# Fitting a helical minibinder to the Brix domain of RPF2

How does a small helical protein grip a surface built mostly from β-strands? This site, on the Brix domain of human ribosome production factor 2 homolog (RPF2), mixes hydrophobic side chains with charged groups and exposed backbone. A binder must cover the greasy parts while compensating polar groups for the water they lose.

Target: KNAMLIKGGNANATVTKVLKDVYALKKPYGVLYKKKNITRPFEDQTSLEFFSKKSDCSLFMFGSHNKKRPNNLVIGRMYDYHVLDMIELGIENFVSLKDIKNSKCPEGTKPMLIFAGDDFDVTEDYRRLKSLLIDFFRGPTVSNIRLAGLEYVLHFTALNGKIYFRSYKLLLKKSGCRTPRIELEEMGPSLDLVLRRTHLASDD

Starting binder: IDKQIRKNFSKLQKTPEFIRLLARIASLRIKLELASKSERKSLIRQINETWEELYDHAINFKP

Co-folded model of the target and the binder:
Amino acid sequence: KNAMLIKGGNANATVTKVLKDVYALKKPYGVLYKKKNITRPFEDQTSLEFFSKKSDCSLFMFGSHNKKRPNNLVIGRMYDYHVLDMIELGIENFVSLKDIKNSKCPEGTKPMLIFAGDDFDVTEDYRRLKSLLIDFFRGPTVSNIRLAGLEYVLHFTALNGKIYFRSYKLLLKKSGCRTPRIELEEMGPSLDLVLRRTHLASDD
Amino acid sequence: IDKQIRKNFSKLQKTPEFIRLLARIASLRIKLELASKSERKSLIRQINETWEELYDHAINFKP
């Protein structure tokens, strides 16, 4: 499943950098659009559906910025090139991949997805967000297995009305020191998110 | 021990216990990011204790 990453006409530096970092996590299963696209996904899905068909992408992340909804992301999925559902998130804090010096996982590494916080299991909007994030980040279901096992972790924590996104390498360190032999080393990006609007799929 | 863990790492990562403990560690790291100075020692201790539980699971894991 390929993702298209698109910025709106008013996207700022923060939104642009977030899209680039998420693209780095999605490669090679993503397309990063360089051109700004003047569209409002919650009001008119026509442009996104056109791009979905043209690029054969069933997943999207749209970034925008304005006074009413600053530092905004819309994550969504398509069915037969039509929007099935989408969720709008606000970015409150961001640390770019480039600002975290630790080494990165090879391109195409399948992540382990970890969801912490009861809201992801009990609160309707969070359950929908969890489902969408799994689809967006899971990677292919084919037999593309790493030789050394899975080393890449994406962690989503629901806490105090916010969603904290963190990215780690799972490392197996040598024994004989005080550090744990299994370790999480932050890779980035780091995002603090708030839920805004939801457009839930019709029953089909 | 370390070689055994590496050999079985893919299967270990799929166990409910591994996933639960890793989720707890990551959640505690978020709480530590947000913590006051007085809360930090307790959170660091909980993180370390949870790591020990995870490592014990990993050592005792039989595929």
């Amino acid at each position: 499943k390929n993702a298209m990453l698109i910025k709106g006409g008013n996207a700022n530096a923060t939104v642009t950098k977030v899209l680039k970092d998420v693209y780095a996590l999605k490669k090679p299963y993503g397309v990063l659009y360089k051109k700004k696209n003047i569209t409002r996904p919650f009001e008119d899905q026509t442009s996104l559906e056109f791009f979905s068909k043209k690029s054969d992408c069933s997943l999207f992340m749209f970034g925008s910025h304005n006074k009413k909804r600053p530092n905004n992301l819309v994550i969504g999925r398509m069915y037969d090139y039509h929007v099935l559902d989408m969720i709008e998130l606000g970015i409150e804090n961001f640390v770019s991949l480039k600002d975290i010096k630790n080494s990165k996982c090879p391109e195409g590494t399948k992540p382990m997805l970890i969801f912490a916080g009861d809201d992801f299991d009990v609160t309707e909007d969070y359950r929908r967000l969890k489902s969408l994030l799994i689809d967006f980040f899971r990677g292919p279901t084919v037999s593309n297995i790493r030789l050394a096992g899975l080393e890449y972790v994406l962690h989503f924590t629901a806490l105090n009305g916010k969603i904290y996104f963190r990215s780690y390498k799972l490392l197996l360190k040598k024994s004989g020191c005080r550090t744990p032999r299994i370790e999480l080393e932050e890779m980035g990006p780091s995002l603090d998110l708030v839920l805004r609007r939801t457009h839930l799929a019709s029953d089909d | 021990i370390d070689k055994q863990i590496r050999k079985n790492f893919s299967k270990l990562q799929k166990t409910p216990e591994f996933i639960r403990l890793l989720a707890r560690i990551a959640s505690l790291r978020i709480k530590l990011e947000l913590a006051s100075k007085s809360e930090r020692k307790s959170l660091i201790r909980q993180i370390n204790e949870t790591w020990e539980e995870l490592y014990d699971h990993a050592i005792n894991f039989k595929p």

Every structure and shift in binding here is predicted, not measured. The binder has 63 residues, so any residue numbered above 100 is the target's. Each design is compared with its parent, the best design so far.

## Q13V/E33D/L34V

Gln13 hydrogen-bonds to the Leu150 backbone, Glu33 forms a salt bridge with Arg166, and Leu34 rests against Tyr164. Does shortening all three tend to improve or spoil binding?

Result: It seems to do neither in the prediction, and the parent stays. Val13 meets Met112, Glu151 and Leu170, while Asp33 loses the salt bridge. New backbone hydrogen bonds from Asp2 and Arg6 may offset the losses.

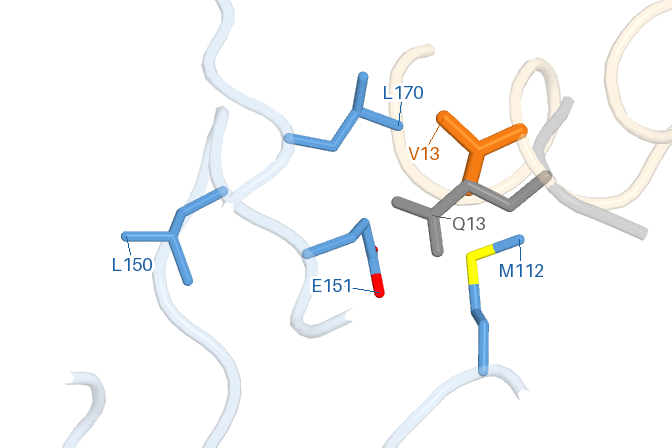
Q13V beside Met112, Leu150, Glu151 and Leu170, with the old side chain gray, the new one orange and target residues blue. Throughout, dashed lines are the polar contacts of just the one model drawn; the text goes by what most predictions agree on, which may be fewer bonds.

## I30A/W51Q/Y55Q

Ile30 touches Thr157, Tyr164 and Arg166, while Trp51 and Tyr55 together cover Arg181 through Leu184. Do these changes improve affinity?

Result: No, predicted affinity drops. Ala30 reaches only Thr157, and Gln51 has no lasting partner. Gln55 hydrogen-bonds to the Pro180 and Ile182 backbone, apparently too little to repay the lost hydrophobic contact.

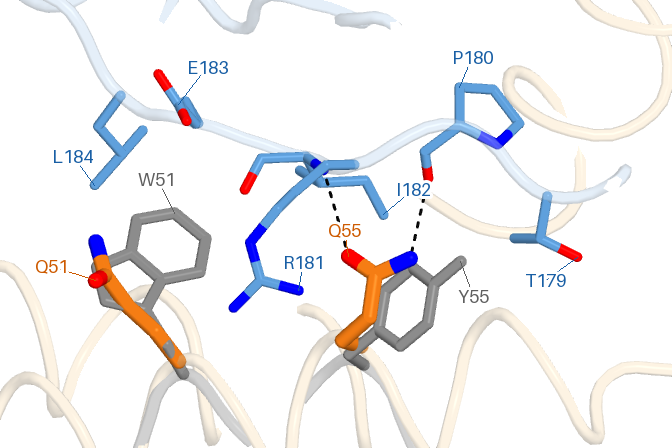
Y55Q and W51Q along the target from Thr179 to Leu184.

## L22Q/A26E/W51E

Leu22 contacts Ile114, Val153 and Leu184, Ala26 meets His155, and Trp51 covers Ile182 through Leu184. True or false: these changes weaken the binder.

Result: True, it is predicted to weaken. Gln22 and Glu26 both hydrogen-bond to His155, but Glu51 lies near Glu183. Charge repulsion and the cost of burying polar groups probably outweigh the new bonds.

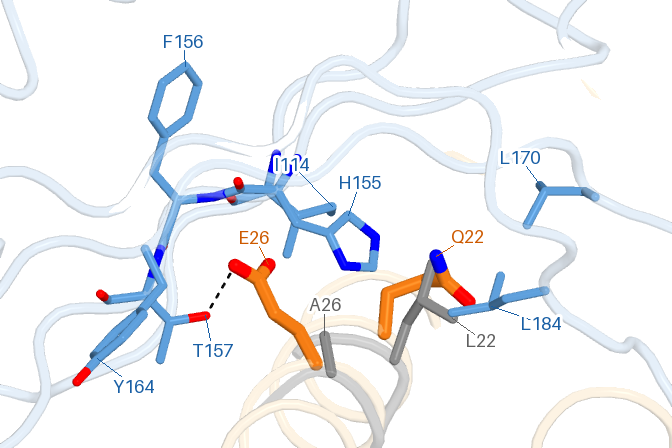
A26E and L22Q near Ile114, His155, Phe156 and Thr157.

## A26M/L34Q/W51Y

Ala26 sits against His155, Leu34 against Tyr164, and Trp51 against Ile182 through Leu184. Is binding likely to improve or suffer?

Result: Modelled binding seems to do neither. Met26 extends to Val153, Tyr168 and Leu184, Gln34 keeps Tyr164, and Tyr51 hydrogen-bonds to the Leu184 backbone. These gains may balance the loss of the tryptophan's broad face.

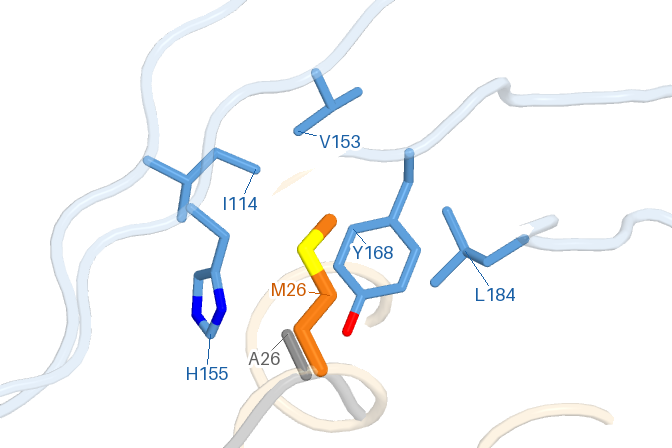
A26M among Val153, His155, Tyr168 and Leu184.

## L22W/K31I/W51V

Leu22 lies among Ile114, Val153 and Leu184, Lys31 leans on Leu159, and Trp51 covers Ile182. Does affinity improve?

Result: No, computed affinity falls sharply. The binder has no reliable placement, so contacts cannot explain why. Crowding at position 22 and lost coverage at 51 are possibilities.

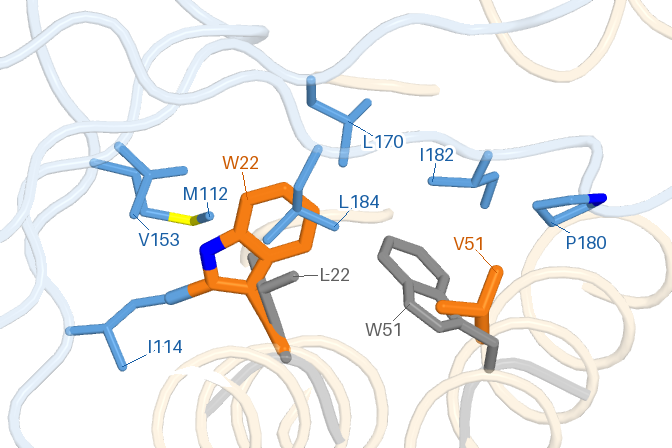
L22W and W51V with Ile114, Val153, Ile182 and Leu184.

## L22F/A23F/I30W

Leu22 contacts Ile114, Ala23 grazes Ile114 through Ala116, and Ile30 meets Thr157, Tyr164 and Arg166. True or false: three aromatic replacements make a weaker binder.

Result: True, it is expected to be far weaker. No trustworthy arrangement emerges. Perhaps the rings together are too bulky for helix 2 to lie against the strands.

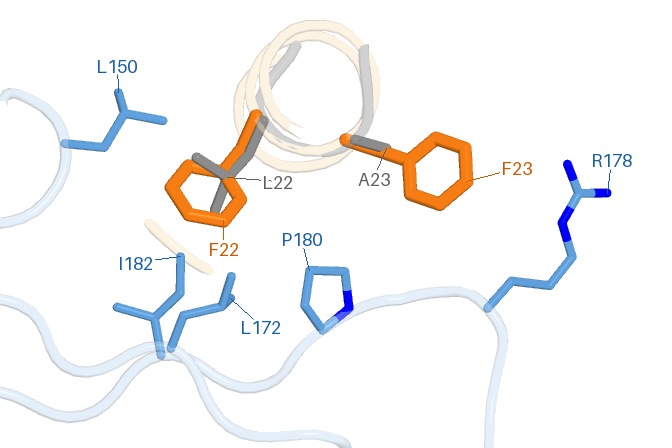
L22F and A23F with Leu150, Leu172, Pro180 and Ile182, the parent overlaid on the new pose.

## I30A/L34K/W51Q

Ile30 and Leu34 share Tyr164, and Trp51 spans Ile182 through Leu184. Do these changes tend to help or spoil binding?

Result: They tend to spoil predicted binding. Lys34 gains a salt bridge with Asp192, but the binder shifts, Gln51 touches Pro180 and Ile182, and Arg29 loses its hydrogen bond to Leu184. Again, a polar gain seems unable to replace hydrophobic packing.

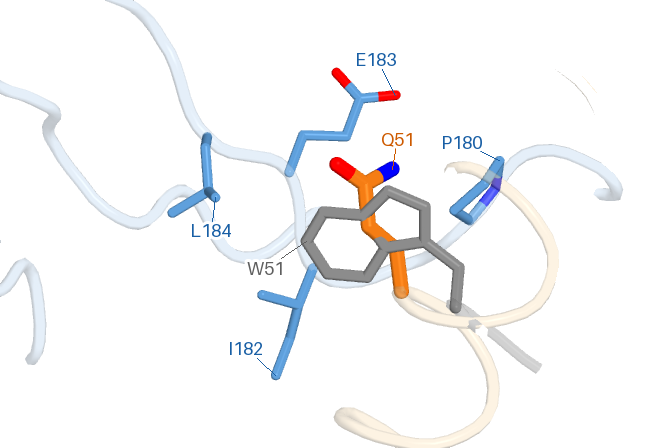
W51Q beside Pro180, Ile182, Glu183 and Leu184.

## R29Q/I30A/W51I

Arg29 lies against Tyr168 and hydrogen-bonds to the Leu184 backbone, Ile30 touches Tyr164, and Trp51 covers Ile182. Does affinity rise?

Result: No, predicted affinity is steady, and the parent stays. The binder sits differently, with Gln29 against Leu147, Ile51 just brushing it and Ala30 free. This tie therefore says little about what the original arrangement needs.

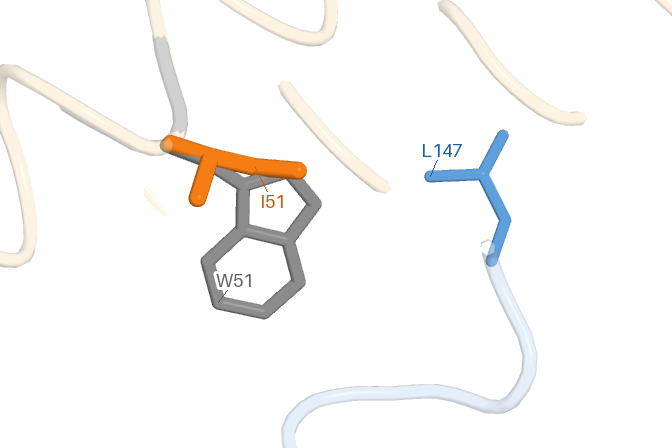
W51I near Leu147, with the parent superimposed on the new pose.

## F18V/E33V/Y55E

Phe18 covers Met112 and Leu170, Glu33 pairs with Arg166, and Tyr55 contacts Arg181 and Ile182. True or false: replacing them weakens binding.

Result: Probably true, according to the prediction. The binder takes another position, where neither valine holds a contact and Glu55 pairs with Lys110 and Arg146 but approaches the like-charged Glu151. Losing several anchors together may unseat it.

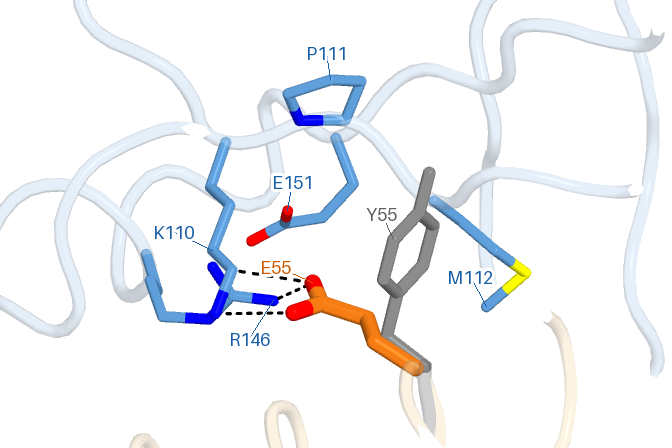
Y55E near Lys110, Met112, Arg146 and Glu151, the parent overlaid on the new pose.

## Q13K/S27L/Y55E

Gln13 touches Met112 and Leu150, Ser27 scarcely reaches Ala116 and Thr157, and Tyr55 rests on Arg181 and Ile182. Do the changes tend to improve or spoil binding?

Result: They tend to improve modelled binding, and this design becomes the parent. Lys13 forms a salt bridge with Glu151, Leu27 covers Thr157 and Leu159, and Glu55 touches Pro180. The charge pair and added hydrophobic contact are plausible causes, though neither is tested alone.

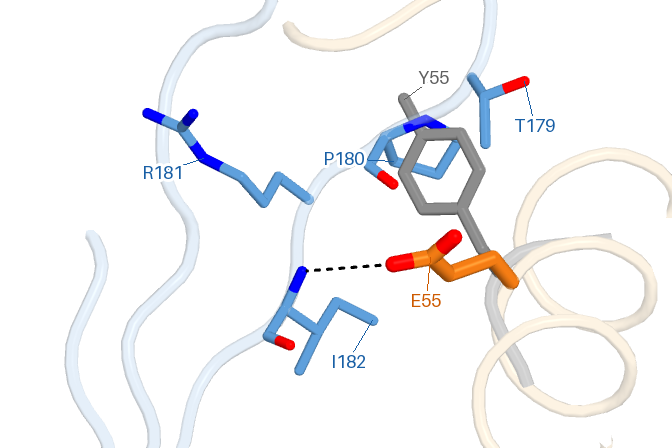
Y55E beside Thr179, Pro180, Arg181 and Ile182.

## I1E/R29F/E55K

Ile1 touches Arg178, Arg29 lies against Tyr168 and Leu184, and Glu55 meets Pro180. Does affinity improve?

Result: No, computed affinity holds steady, and the parent stays. Phe29 keeps both partners, suggesting that packing matters more than charge there. Glu1 and Lys55 make no lasting contact.

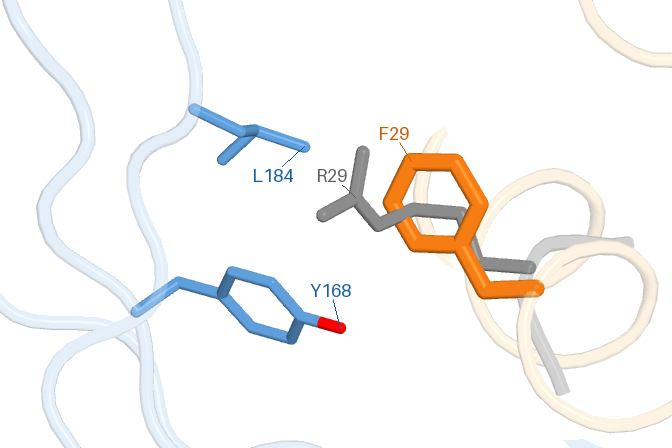
R29F against Tyr168 and Leu184.

## I1W/K13F/L34Y

Ile1 contacts Arg178, Lys13 pairs with Glu151, and Leu34 skims Leu159 and Tyr164. True or false: this design binds more weakly.

Result: True, it is predicted to be much weaker. The binder shifts, with Trp1 at Ala148 and Gly149 and Tyr34 hydrogen-bonded to Asp192. Phe13 covers Glu151 without balancing its charge, which may contribute, although uncharged Val13 was tolerated in an earlier combination.

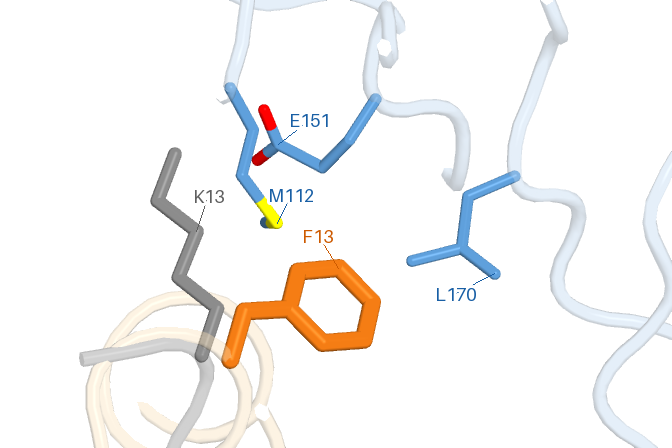
K13F beside Met112, Glu151 and Leu170.

## D2L/F9W/L22M

Asp2 hydrogen-bonds to the Ser175 backbone, Phe9 touches Glu151, Leu170 and Leu172, and Leu22 meets Ile114 and Leu170. Is binding likely to gain or suffer?

Result: Predicted binding gains, making this the new parent. Leu2 settles against Leu172, Lys174 and Pro180, and Met22 keeps the leucine's partners. Trp9 contacts Leu150 and Leu170 and hydrogen-bonds to Glu151 through a ring NH that phenylalanine lacks. A better-anchored helix 1 may explain the combined gain.

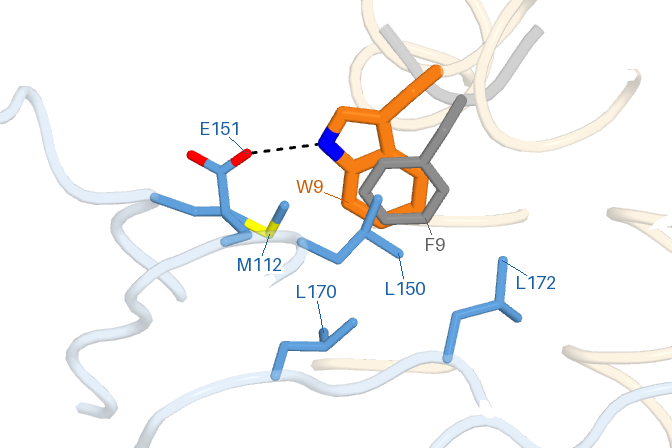
F9W among Met112, Leu150, Glu151, Leu170 and Leu172.

## Q4R/K7R/S10G

Gln4, Lys7 and Ser10, all in helix 1, have no persistent target partner. Does changing them raise affinity?

Result: No, expected affinity is steady, and the parent stays. The replacements also remain clear of the target, which probably explains the tie.

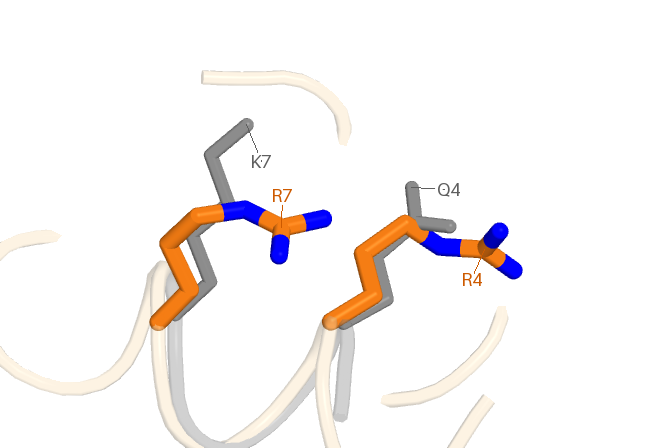
Q4R and K7R, with no target residue near enough to draw.

## A23V/K31W/E33Y

Along helix 2, Ala23 meets Ala116, Lys31 touches Leu159, and Glu33 pairs with Arg166. True or false: these changes weaken the binder.

Result: True, modelled binding becomes far weaker. The binder lies differently, and none of the new residues keeps hold of the target. Added bulk and the lost salt bridge are likely contributors.

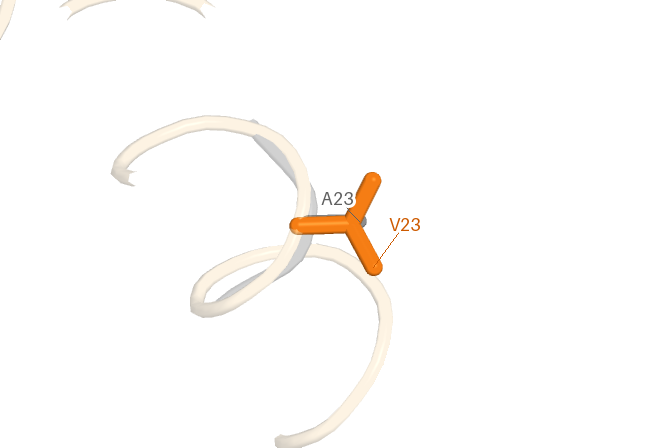
A23V with the parent overlaid on the new pose and no target residue close enough to show.

## I1Q/S10G/S42D

Ile1 touches Pro180, while Ser10 in helix 1 and Ser42 in helix 3 have no stable partners. Do these changes tend to improve or spoil binding?

Result: They tend to improve predicted binding slightly, and all three are carried forward. Gln1 still touches Pro180, and Gly10 and Asp42 remain free, so the contacts do not explain the gain.

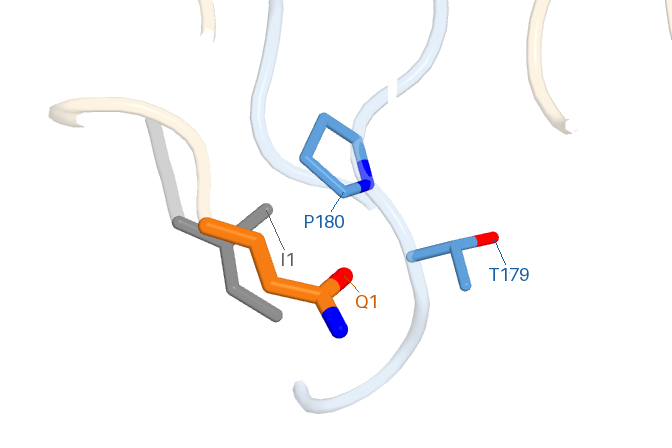
I1Q beside Thr179 and Pro180.

## I30W/K31I/E55D

Ile30 contacts Thr157, Tyr164 and Arg166, and Lys31 meets Leu159. In this parent, Glu55 pairs with Arg181 and hydrogen-bonds to the Ile182 backbone. Does affinity improve?

Result: No, predicted affinity drops steeply. The binder relocates, placing Trp30 against Met112, Ile145 and Leu150 and Ile31 against Leu147 and Leu150, with Asp55 unpaired. Both designs containing Trp30 fare badly, suggesting limited room there, though other changes accompany it each time.

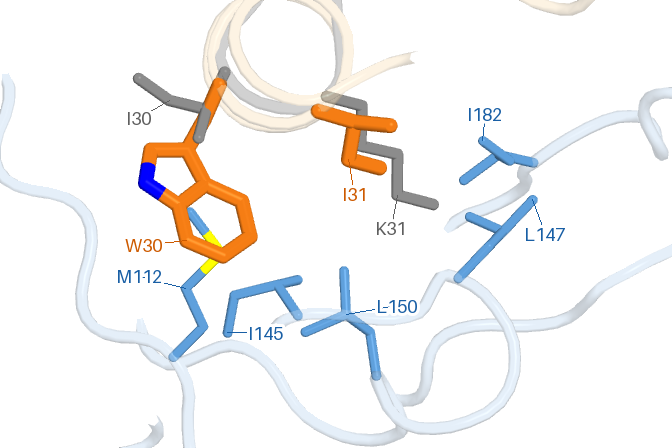
I30W and K31I near Met112, Ile145, Leu147 and Leu150, the parent overlaid on the new pose.

## What this target wants from a binder

The best design combines Q13K/S27L/Y55E, D2L/F9W/L22M and I1Q/S10G/S42D. It is predicted to bind far better than the start, with a confidently modelled interface.

Final binder: QLKQIRKNWGKLKKTPEFIRLMARIALLRIKLELASKSERKDLIRQINETWEELEDHAINFKP

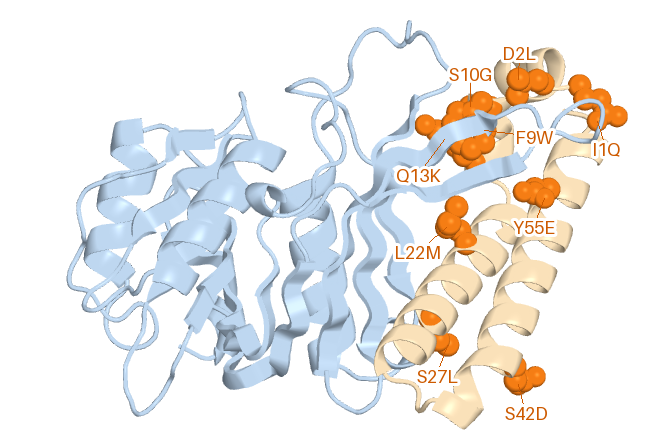
The final complex, with the target pale blue, the binder pale orange and side chains that differ from the start as orange spheres.

In helix 1, the predictions favor a hydrophobic residue at position 2 against Leu172 and Pro180, plus partners for Glu151: an aromatic hydrogen-bond donor at 9 and a positive charge at 13.

In helix 2, they favor Phe18 against Met112, a small residue at 23, and medium-sized hydrophobic side chains at 22, 27 and 30. Position 29 accepts arginine or phenylalanine against Tyr168 and Leu184. Lys31 covers Leu159, and Glu33 pairs with Arg166, although one design loses that bridge without net cost.

In helix 3, they favor an aromatic residue at 51 near Ile182 and Leu184, supported by Leu54 on Ile182 and Ile59 on Thr179 and Pro180. Glu55 ends up paired with Arg181, though an earlier design tolerates lysine there.

Because the changes come in groups, these preferences are inferences. The predictions disfavor crowding positions 22, 23, 30 and 31 with large rings, placing an acid beside Glu183, and trading broad hydrophobic contact for scattered polar bonds.